# Reshaping a nanobody against a bacterial cupin

A proline stands in one loop of our target, a bacterial cupin domain-containing protein, and all three binding loops of the starting nanobody converge on it. Every structure here is a prediction, and every outcome is computed from such structures rather than measured.

The target: MSASIFTHLDDNHPGPWNPHPAFTGVSLKATLCGADTNNAFSAHLVRIDPGCVIGMHTHETQCELHEVAEGSGQCVLAGEVLDYAPGVSAVMPVGAAHEVRAGKNGLKILAKFVPPLV

The starting nanobody: EVQLVESGGGLVQPGGSLRLSCAASGRTFSLIAMAWFRQAPGQEREFVAGIVISLDLNLYADSVRGRFTNSRDNSKNTLYLQMNSLRAEDTAVYYCAASDNPKMTEIEDAESYNYWGQGTLVTVSS

This is the structural model for those sequences.
């Protein structure tokens, strides 16, 4: 299945959107797992409905890269607020508490985790 | 089914530390989330910390953020709660909870969890 290096890492990636177990109005789609990347990273699409929030949380073992693909909103990291808009990228260091707030048009984020989540 | 057993509670002075353990057994591969709740005498059970397992996504109640930390061992069958800088108001029975509901969306809500441990008492006193 994942023998090819050619895949869609956007909305066209096959597979279901799954609800986020912790945050209402947030959906996830896995695009690459560790097996696809020689255990280097995993990749995920994150969709946040208008006005919804991924509440303050940490990843205790992964560094996370956010790349904003669509919409607008804000990220809170270490007490600092960064406006999110298409083209903005941000790194969430291991153990760093962060929160993501979608604006009125929602947010779509391409997220990568090192080491991989799955 | 899943069984949860907490341990590590005890008596500690203010400013001290304790590490709680929650050993999970049974069909643990189906678990979506695990959490710690606590209940002080005369109070309602309250969320302390939780993890969405597949995402290594850890949440903390505001009252414990920066002082308490979740961790899991390599087997992923045991959830730990490292509690530092303990205060008198942290005195409570601490419960481990788990959910295997793939549609859960409310990690801080006790009603989202269908497996519960027996509890372990933490007393913070001079």
């Amino acid at each position: 299945m994942s023998a090819s290096i050619f895949t869609h890492l956007d909305d066209n990636h096959p597979g279901p959107w799954n609800p986020h177990p912790a945050f209402t109005g947030v959906s996830l789609k896995a695009t690459l797992c560790g097996a696809d990347t020689n255990n280097a990273f995993s990749a995920h699409l994150v969709r946040i409905d208008p006005g919804c929030v991924i509440g303050m949380h940490t990843h205790e073992t992964q560094c996370e890269l956010h790349e904003v693909a669509e919409g607008s909103g804000q990220c809170v990291l270490a007490g600092e607020v960064l406006d999110y808009a298409p083209g903005v990228s941000a790194v969430m260091p291991v153990g760093a508490a962060h929160e993501v707030r979608a604006g009125k048009n929602g947010l779509k984020i391409l997220a990568k985790f090192v080491p991989p989540l799955v | 089914e899943v069984q949860l057993v907490e341990s590590g509670g005890g008596l500690v002075q203010p400013g001290g530390s304790l590490r709680l353990s929650c050993a999970a057994s049974g069909r643990t591969f189906s678990l979506i989330a695990m959490a710690w709740f606590r209940q002080a005498p005369g109070q309602e059970r309250e969320f302390v910390a939780g993890i969405v397992i597949s995402l290594d996504l850890n949440l903390y109640a505001d009252s414990v953020r920066g002082r308490f930390t979740n961790s899991r061992d390599n087997s992923k069958n045991t959830l730990y709660l490292q509690m530092n800088s303990l205060r008198a108001e942290d005195t409570a029975v601490y419960y481990c909870a788990a959910s295997d509901n793939p549609k859960m969306t409310e990690i801080e809500d006790a009603e989202s969890y269908n497996y519960w441990g027996q509890g372990t008492l933490v007393t913070v006193s001079s």

Residues are numbered sequentially along each chain, not by an antibody scheme. That proline is target Pro21, in a loop running from Pro19 to Thr24. The nanobody's CDR2 also lies along a second target stretch, Met56 to Gln62. Each mutant is compared with the template, our best design so far. Below, target residues are marked as such, and all others are the binder's.

## Asn58 to Lys, Ile107 to Tyr

Asn58 in CDR2 pairs backbones with target Thr58 and rests against target Glu60, while Ile107 in CDR3 lies on target Ala22. Do these changes weaken or strengthen the predicted grip?

They weaken it greatly, leaving no reliable binding pose. We cannot tell from this pair which change is responsible.

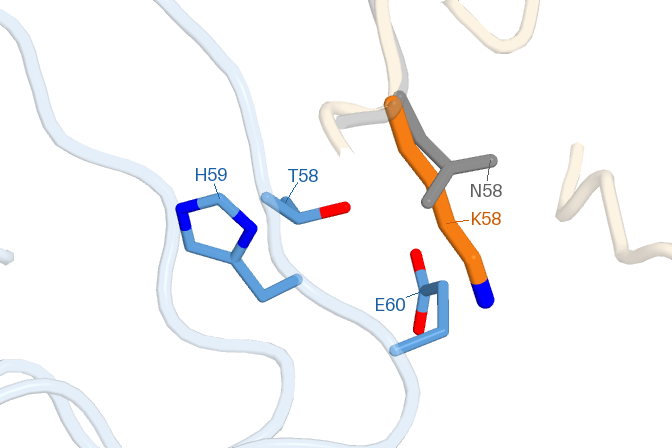
Asn58 to Lys, overlaid on the template's pose near target Thr58, His59 and Glu60, with the old side chain gray, the new one orange and target residues blue. Only one of the repeated predictions is pictured each time, with dashes for its possible hydrogen bonds; the discussion ignores those that don't recur across predictions.

## Leu55 to Phe, Ile107 to Leu

Leu55 in CDR2 nestles against target His20 and Leu28, and Ile107 covers target Ala22. Does this mutant enhance predicted binding?

No, it reduces it. Phe55 trades target His20 for target Leu117, Leu107 only grazes target Pro21, and Glu106 loses its hydrogen bond to target Thr24. Either new shape may fit less snugly.

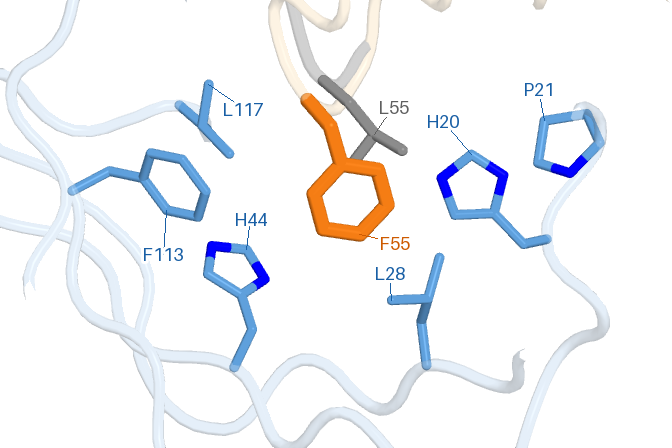
Leu55 to Phe among target His20, Leu28 and Leu117.

## Ser54 to Thr, Asp56 to Asn

In CDR2, Ser54 brushes target Leu117 and Val118, while Asp56 hydrogen-bonds to target His59, Glu60 and Thr61. Do these changes tend to improve or spoil modelled binding?

They improve it, and this mutant becomes the template. Thr54 skims target Pro21, and Asn56 bonds to target His59, Thr61 and Gln62. Asn58 and Tyr60 let go of target Glu60, but Thr105 in CDR3 gains packing on target Pro19 and backbone bonds to target Phe23 and Thr24. Removing a negative charge near target Glu60 may help, though neither change is tested alone.

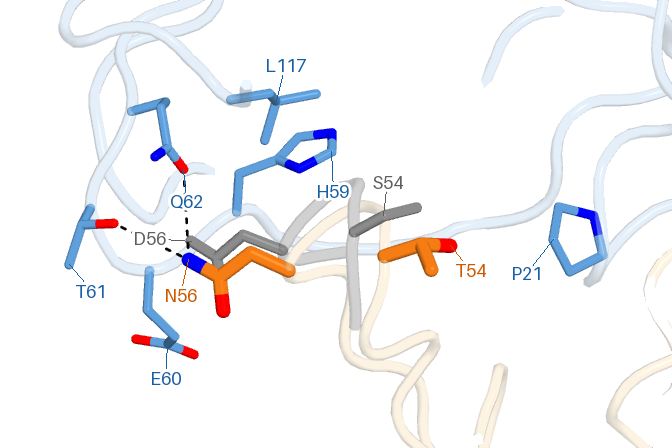
Asp56 to Asn and Ser54 to Thr, with target Pro21, Glu60, Thr61 and Gln62.

## Glu106 to Asp

Glu106 in CDR3 makes a backbone bond with target Pro21 and, in this template, a hydrogen bond to target Thr24. Any predicted penalty for shortening it?

None; it's a bonus, and Asp106 joins the template. The backbone bond stays while the bond to target Thr24 disappears, so the contacts do not explain the gain.

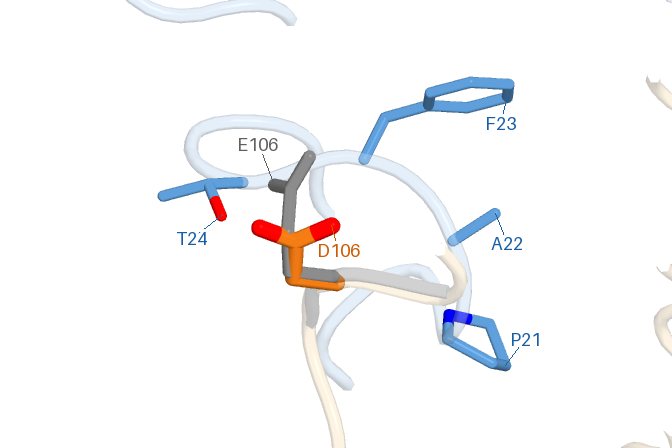
Glu106 to Asp beside target Pro21 and Thr24.

## Ile32 to Met, Leu57 to Ser

Ile32 in CDR1 presses on target Pro21, and Leu57 in CDR2 sits among target Phe23, His57 and His59. Does this pair strengthen predicted binding?

No, binding gets weaker. Met32 and Ser57 both make only glancing contact. A small polar serine probably cannot replace leucine against three rings, though Met32 may share the cost.

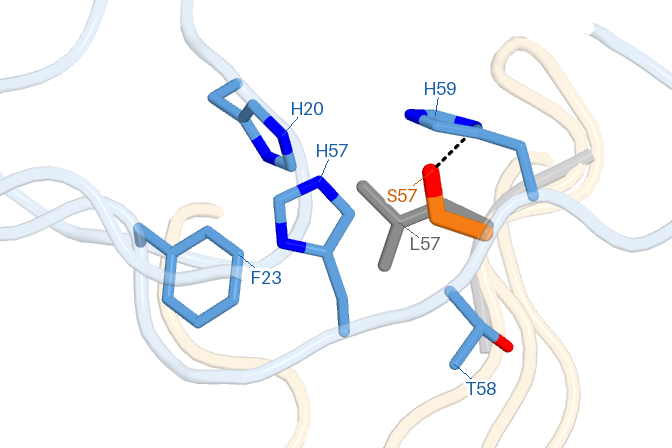
Leu57 to Ser, with target Phe23, His57 and His59.

## Val52 to Ser, Leu55 to Val, Leu57 to Ala

These CDR2 residues meet the target at Pro21 and Ala22 (Val52), His20 and Leu28 (Leu55), and Phe23, His57 and His59 (Leu57). Does computed affinity improve?

No, it drops sharply. Ser52 and Val55 hardly reach their partners, and Ala57 retains only target His57. Shrinking three side chains together likely strips away too much nonpolar contact.

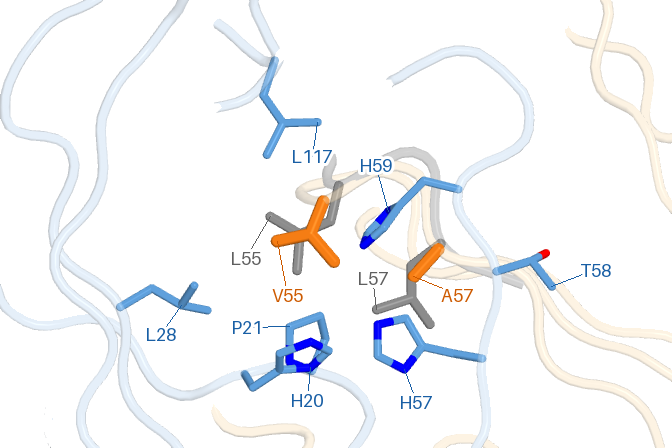
Leu55 to Val and Leu57 to Ala, facing target His20, Leu28, His57 and His59.

## Asn56 to Gln, Met104 to Val, Ile107 to Tyr

Asn56 bonds to target His59, Thr61 and Gln62. In CDR3, Met104 leans on target Pro21 and Ile107 on target Ala22. Is the predicted grip weaker or stronger?

Far weaker, with no dependable pose. Both mutants carrying Tyr107 have now lost their pose, so its ring may be too bulky here, but other changes accompany it each time.

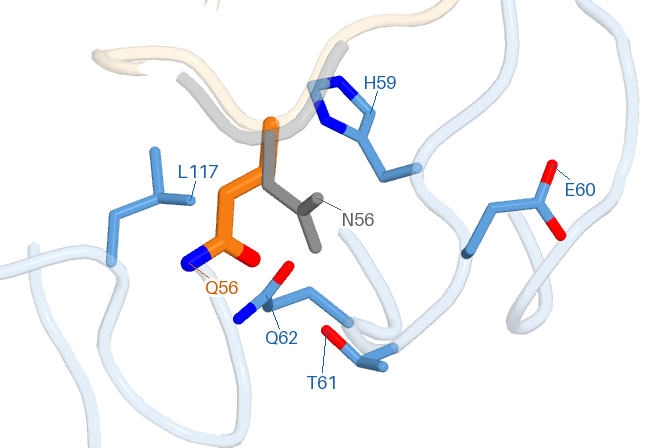
Asn56 to Gln, overlaid on the template's pose near target His59, Thr61 and Gln62.

## Met104 to Arg

Met104 lays its flexible, nonpolar side chain against target Pro21. Does arginine enhance modelled binding?

No, it reduces it severely. Arg104 finds no lasting contact, and neighboring Thr105 loses its backbone bonds to target Thr24. A proline ring offers nothing to pair with a charge, so this single change suggests that nonpolar contact here helps hold CDR3 in place.

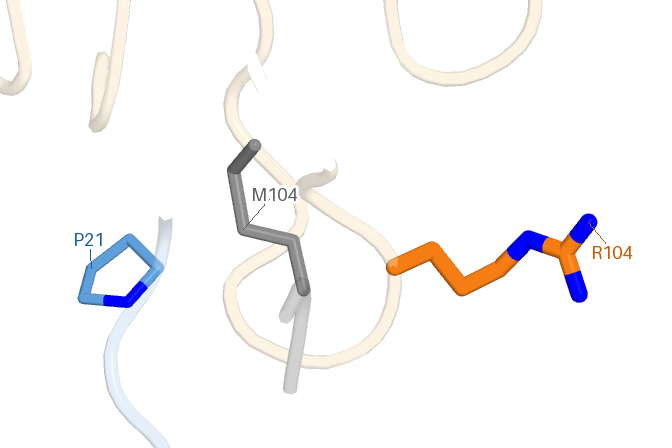
Met104 to Arg beside target Pro21.

## Leu59 to Ile, Pro102 to Val

Leu59 in CDR2 contacts target Phe23 and His57, while Pro102 in CDR3 brushes target Pro19. Do these changes tend to improve or spoil predicted binding?

They spoil it. Ile59 keeps only target Phe23, and Val102 still just brushes target Pro19. Losing proline's rigidity may loosen CDR3, but the contacts do not settle the cause.

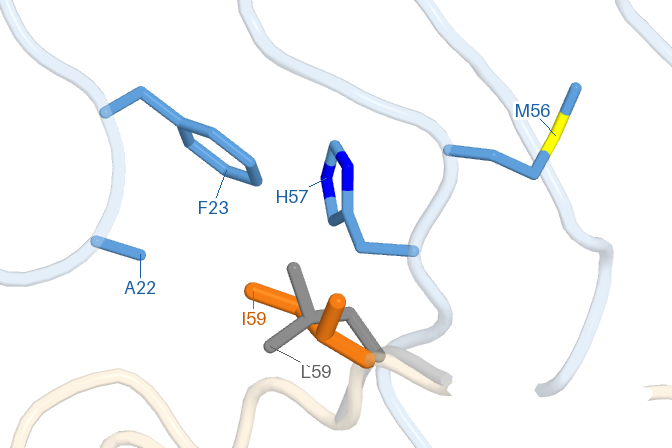
Leu59 to Ile, with target Phe23 and His57.

## Leu57 to Met, Asn58 to Thr

Leu57 touches target Phe23, His57 and His59, and Asn58 pairs backbones with target Thr58. Any computed penalty?

None, and no real bonus either, so the template stays. Met57 keeps all three rings and adds target His20, apparently doing leucine's job. The backbone pairing survives at position 58.

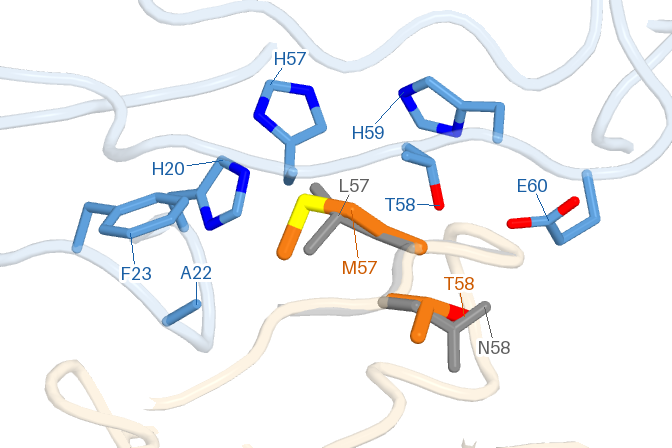
Leu57 to Met and Asn58 to Thr, with target His20, Phe23, His57, Thr58 and His59.

## Asn58 to Lys

Asn58 holds target Thr58 through its backbone, close to target Glu60. Does lysine by itself strengthen predicted binding?

No, binding stays about the same, and the template stands. Lys58 forms a salt bridge with target Glu60, but such pairs may barely repay the cost of shedding water. This points toward Tyr107 as the trouble in our first mutant, although the template has since changed.

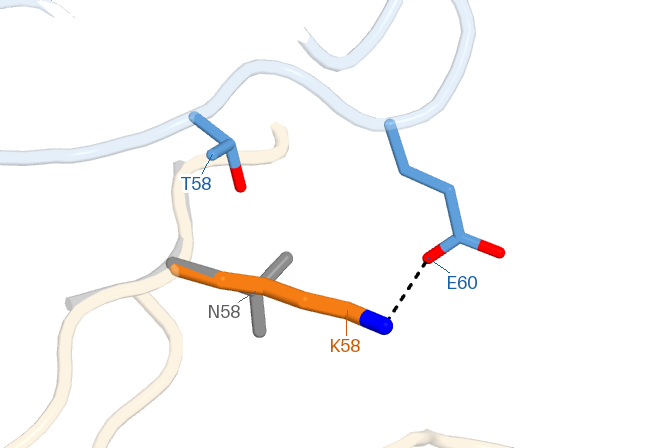
Asn58 to Lys, with target Thr58 and Glu60.

## Leu55 to Met, Leu59 to Val

Leu55 fits against target His20 and Leu28, and Leu59 against target Phe23 and His57. Does modelled affinity improve?

No, it holds steady, and neither change is kept. Met55 preserves leucine's contacts, while Val59 retains only target Phe23. Reaching target His57 from position 59 therefore seems dispensable.

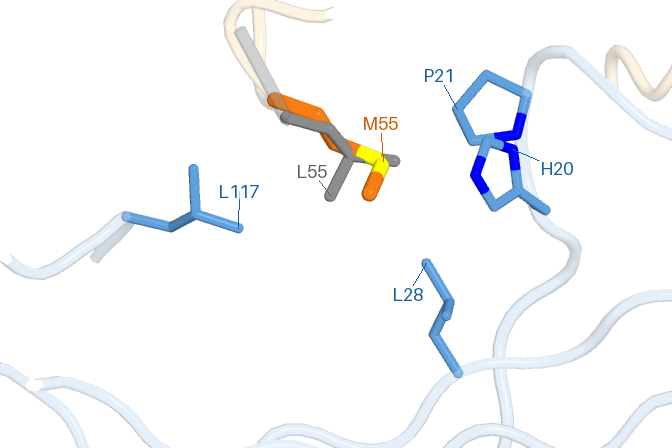
Leu55 to Met beside target His20 and Leu28.

## Asn56 to His, Leu57 to His

Asn56 bonds to target His59, Thr61 and Gln62, next to Leu57 in its cluster of target rings. Do two histidines weaken or strengthen the predicted grip?

They weaken it drastically, and no trustworthy pose emerges. A rigid, polar ring may suit leucine's place poorly, though this pair cannot separate the two changes.

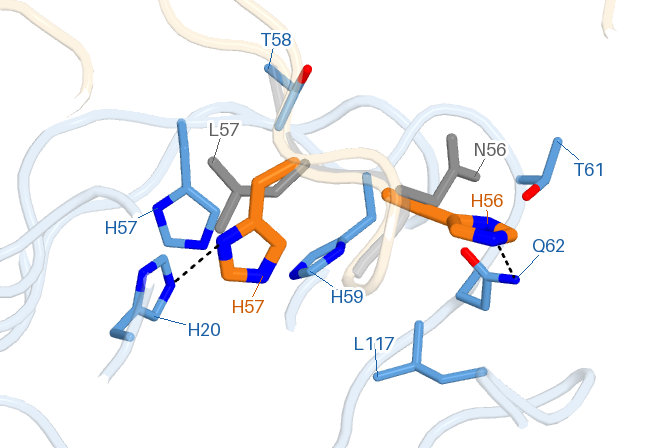
Asn56 to His and Leu57 to His, near target His57, His59, Thr61 and Gln62.

## Ile32 to Trp, Asn58 to Gln

Ile32 rests on target Pro21, and Asn58 pairs with the backbone of target Thr58. Does this mutant enhance computed binding?

No, it reduces it greatly. Both contacts persist, so they do not explain the fall. Since position 58 has accepted other side chains, tryptophan's bulk is the likelier suspect.

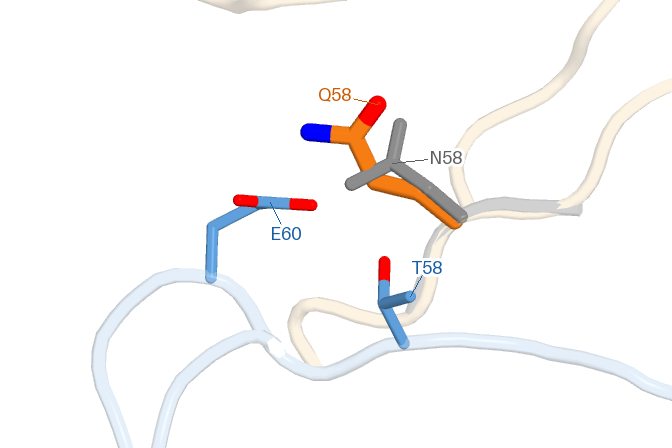
Asn58 to Gln, with target Thr58 and Glu60.

## Asn58 to Thr, Leu59 to Met, Thr105 to Asn

Asn58 pairs with target Thr58, and Leu59 touches target Phe23 and His57. Thr105 leans on target Pro19 and bonds through its backbone to target Phe23 and Thr24. Do these changes tend to improve or spoil predicted binding?

They improve it, and all three enter the template. Asn105 gives up target Pro19 but adds a backbone bond with target Pro21. Position 58 keeps its pairing, and Met59 stays on target Phe23 as Leu57 leaves it. Closer backbone pairing in CDR3 is a plausible reason, but no change is isolated.

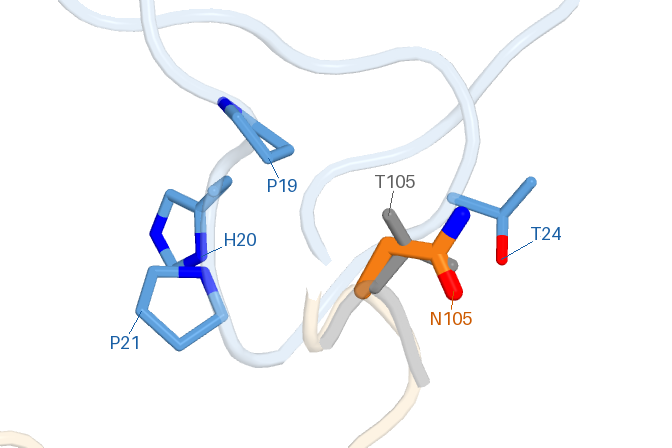
Thr105 to Asn along target Pro19, Pro21 and Thr24.

## Asn56 to His, Thr58 to Ser

Asn56 bonds to target His59, Thr61 and Gln62, and the binder's Thr58 pairs backbones with target Thr58. Any predicted penalty?

None, and no bonus, so we keep the template. Ser58 maintains the pairing. His56 keeps the backbone bond to target His59 and replaces the other bonds with packing on target Gln62 and Leu117. That tolerance suggests the earlier double histidine mutant suffered mainly at position 57.

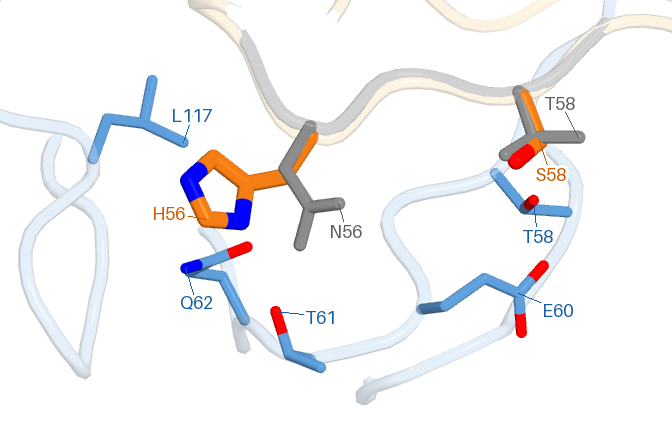
Asn56 to His and Thr58 to Ser, with target Thr58, Gln62 and Leu117.

## Val52 to Pro, Leu57 to Met, Thr58 to Ile

Val52 sits on target Pro21, Leu57 on target His57 and His59, and the binder's Thr58 along target Thr58. Does this trio strengthen modelled binding?

No, binding gets much weaker. Met57 adds target His20 and Phe23, and Ile58 adds target Glu60, yet Pro52 only grazes target Pro21 and Ile32 loses its packing there. Since Met57 was tolerated before, a proline distorting CDR2 is a reasonable, unproven explanation.

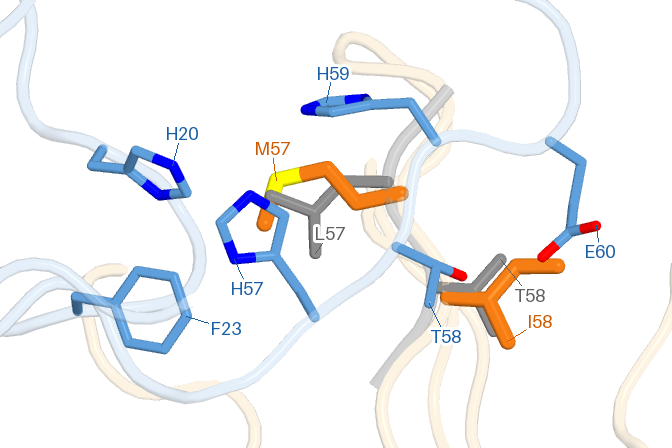
Leu57 to Met and Thr58 to Ile, with target His20, Phe23, His57, His59 and Glu60.

## What this target asks of a binder

The best design carries Thr54, Asn56, Thr58, Met59, Asn105 and Asp106. It is predicted to bind far better than the start, with a confidently modelled interface.

Its sequence: EVQLVESGGGLVQPGGSLRLSCAASGRTFSLIAMAWFRQAPGQEREFVAGIVITLNLTMYADSVRGRFTNSRDNSKNTLYLQMNSLRAEDTAVYYCAASDNPKMNDIEDAESYNYWGQGTLVTVSS

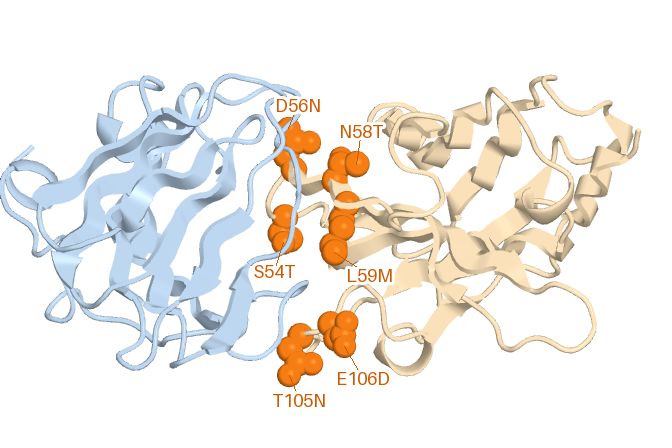
The final complex, target pale blue and binder pale orange, with side chains that differ from the start as orange spheres.

The predictions favor moderately sized nonpolar side chains around the target's proline loop: Ile32, Val52 and Met104 on target Pro21, and Ile107 on target Ala22. They favor leucine or methionine at 55, against target His20 and Leu28, and at 57, against target His57 and His59. Position 59 supplies a nonpolar contact with target Phe23.

The polar contacts run largely through backbone, with Asn105, Asp106 and Ile107 following target Pro21 to Thr24. Position 58 pairs with target Thr58 and accepts several polar side chains, while uncharged Asn56 suits target Thr61 and Gln62.

The clearest thing to avoid is arginine at 104. Combined changes also argue, less directly, against large aromatics at 32, 55 or 107, small or polar residues at 57, serine or proline at 52, and replacing Pro102. A salt bridge to target Glu60 brings no predicted gain.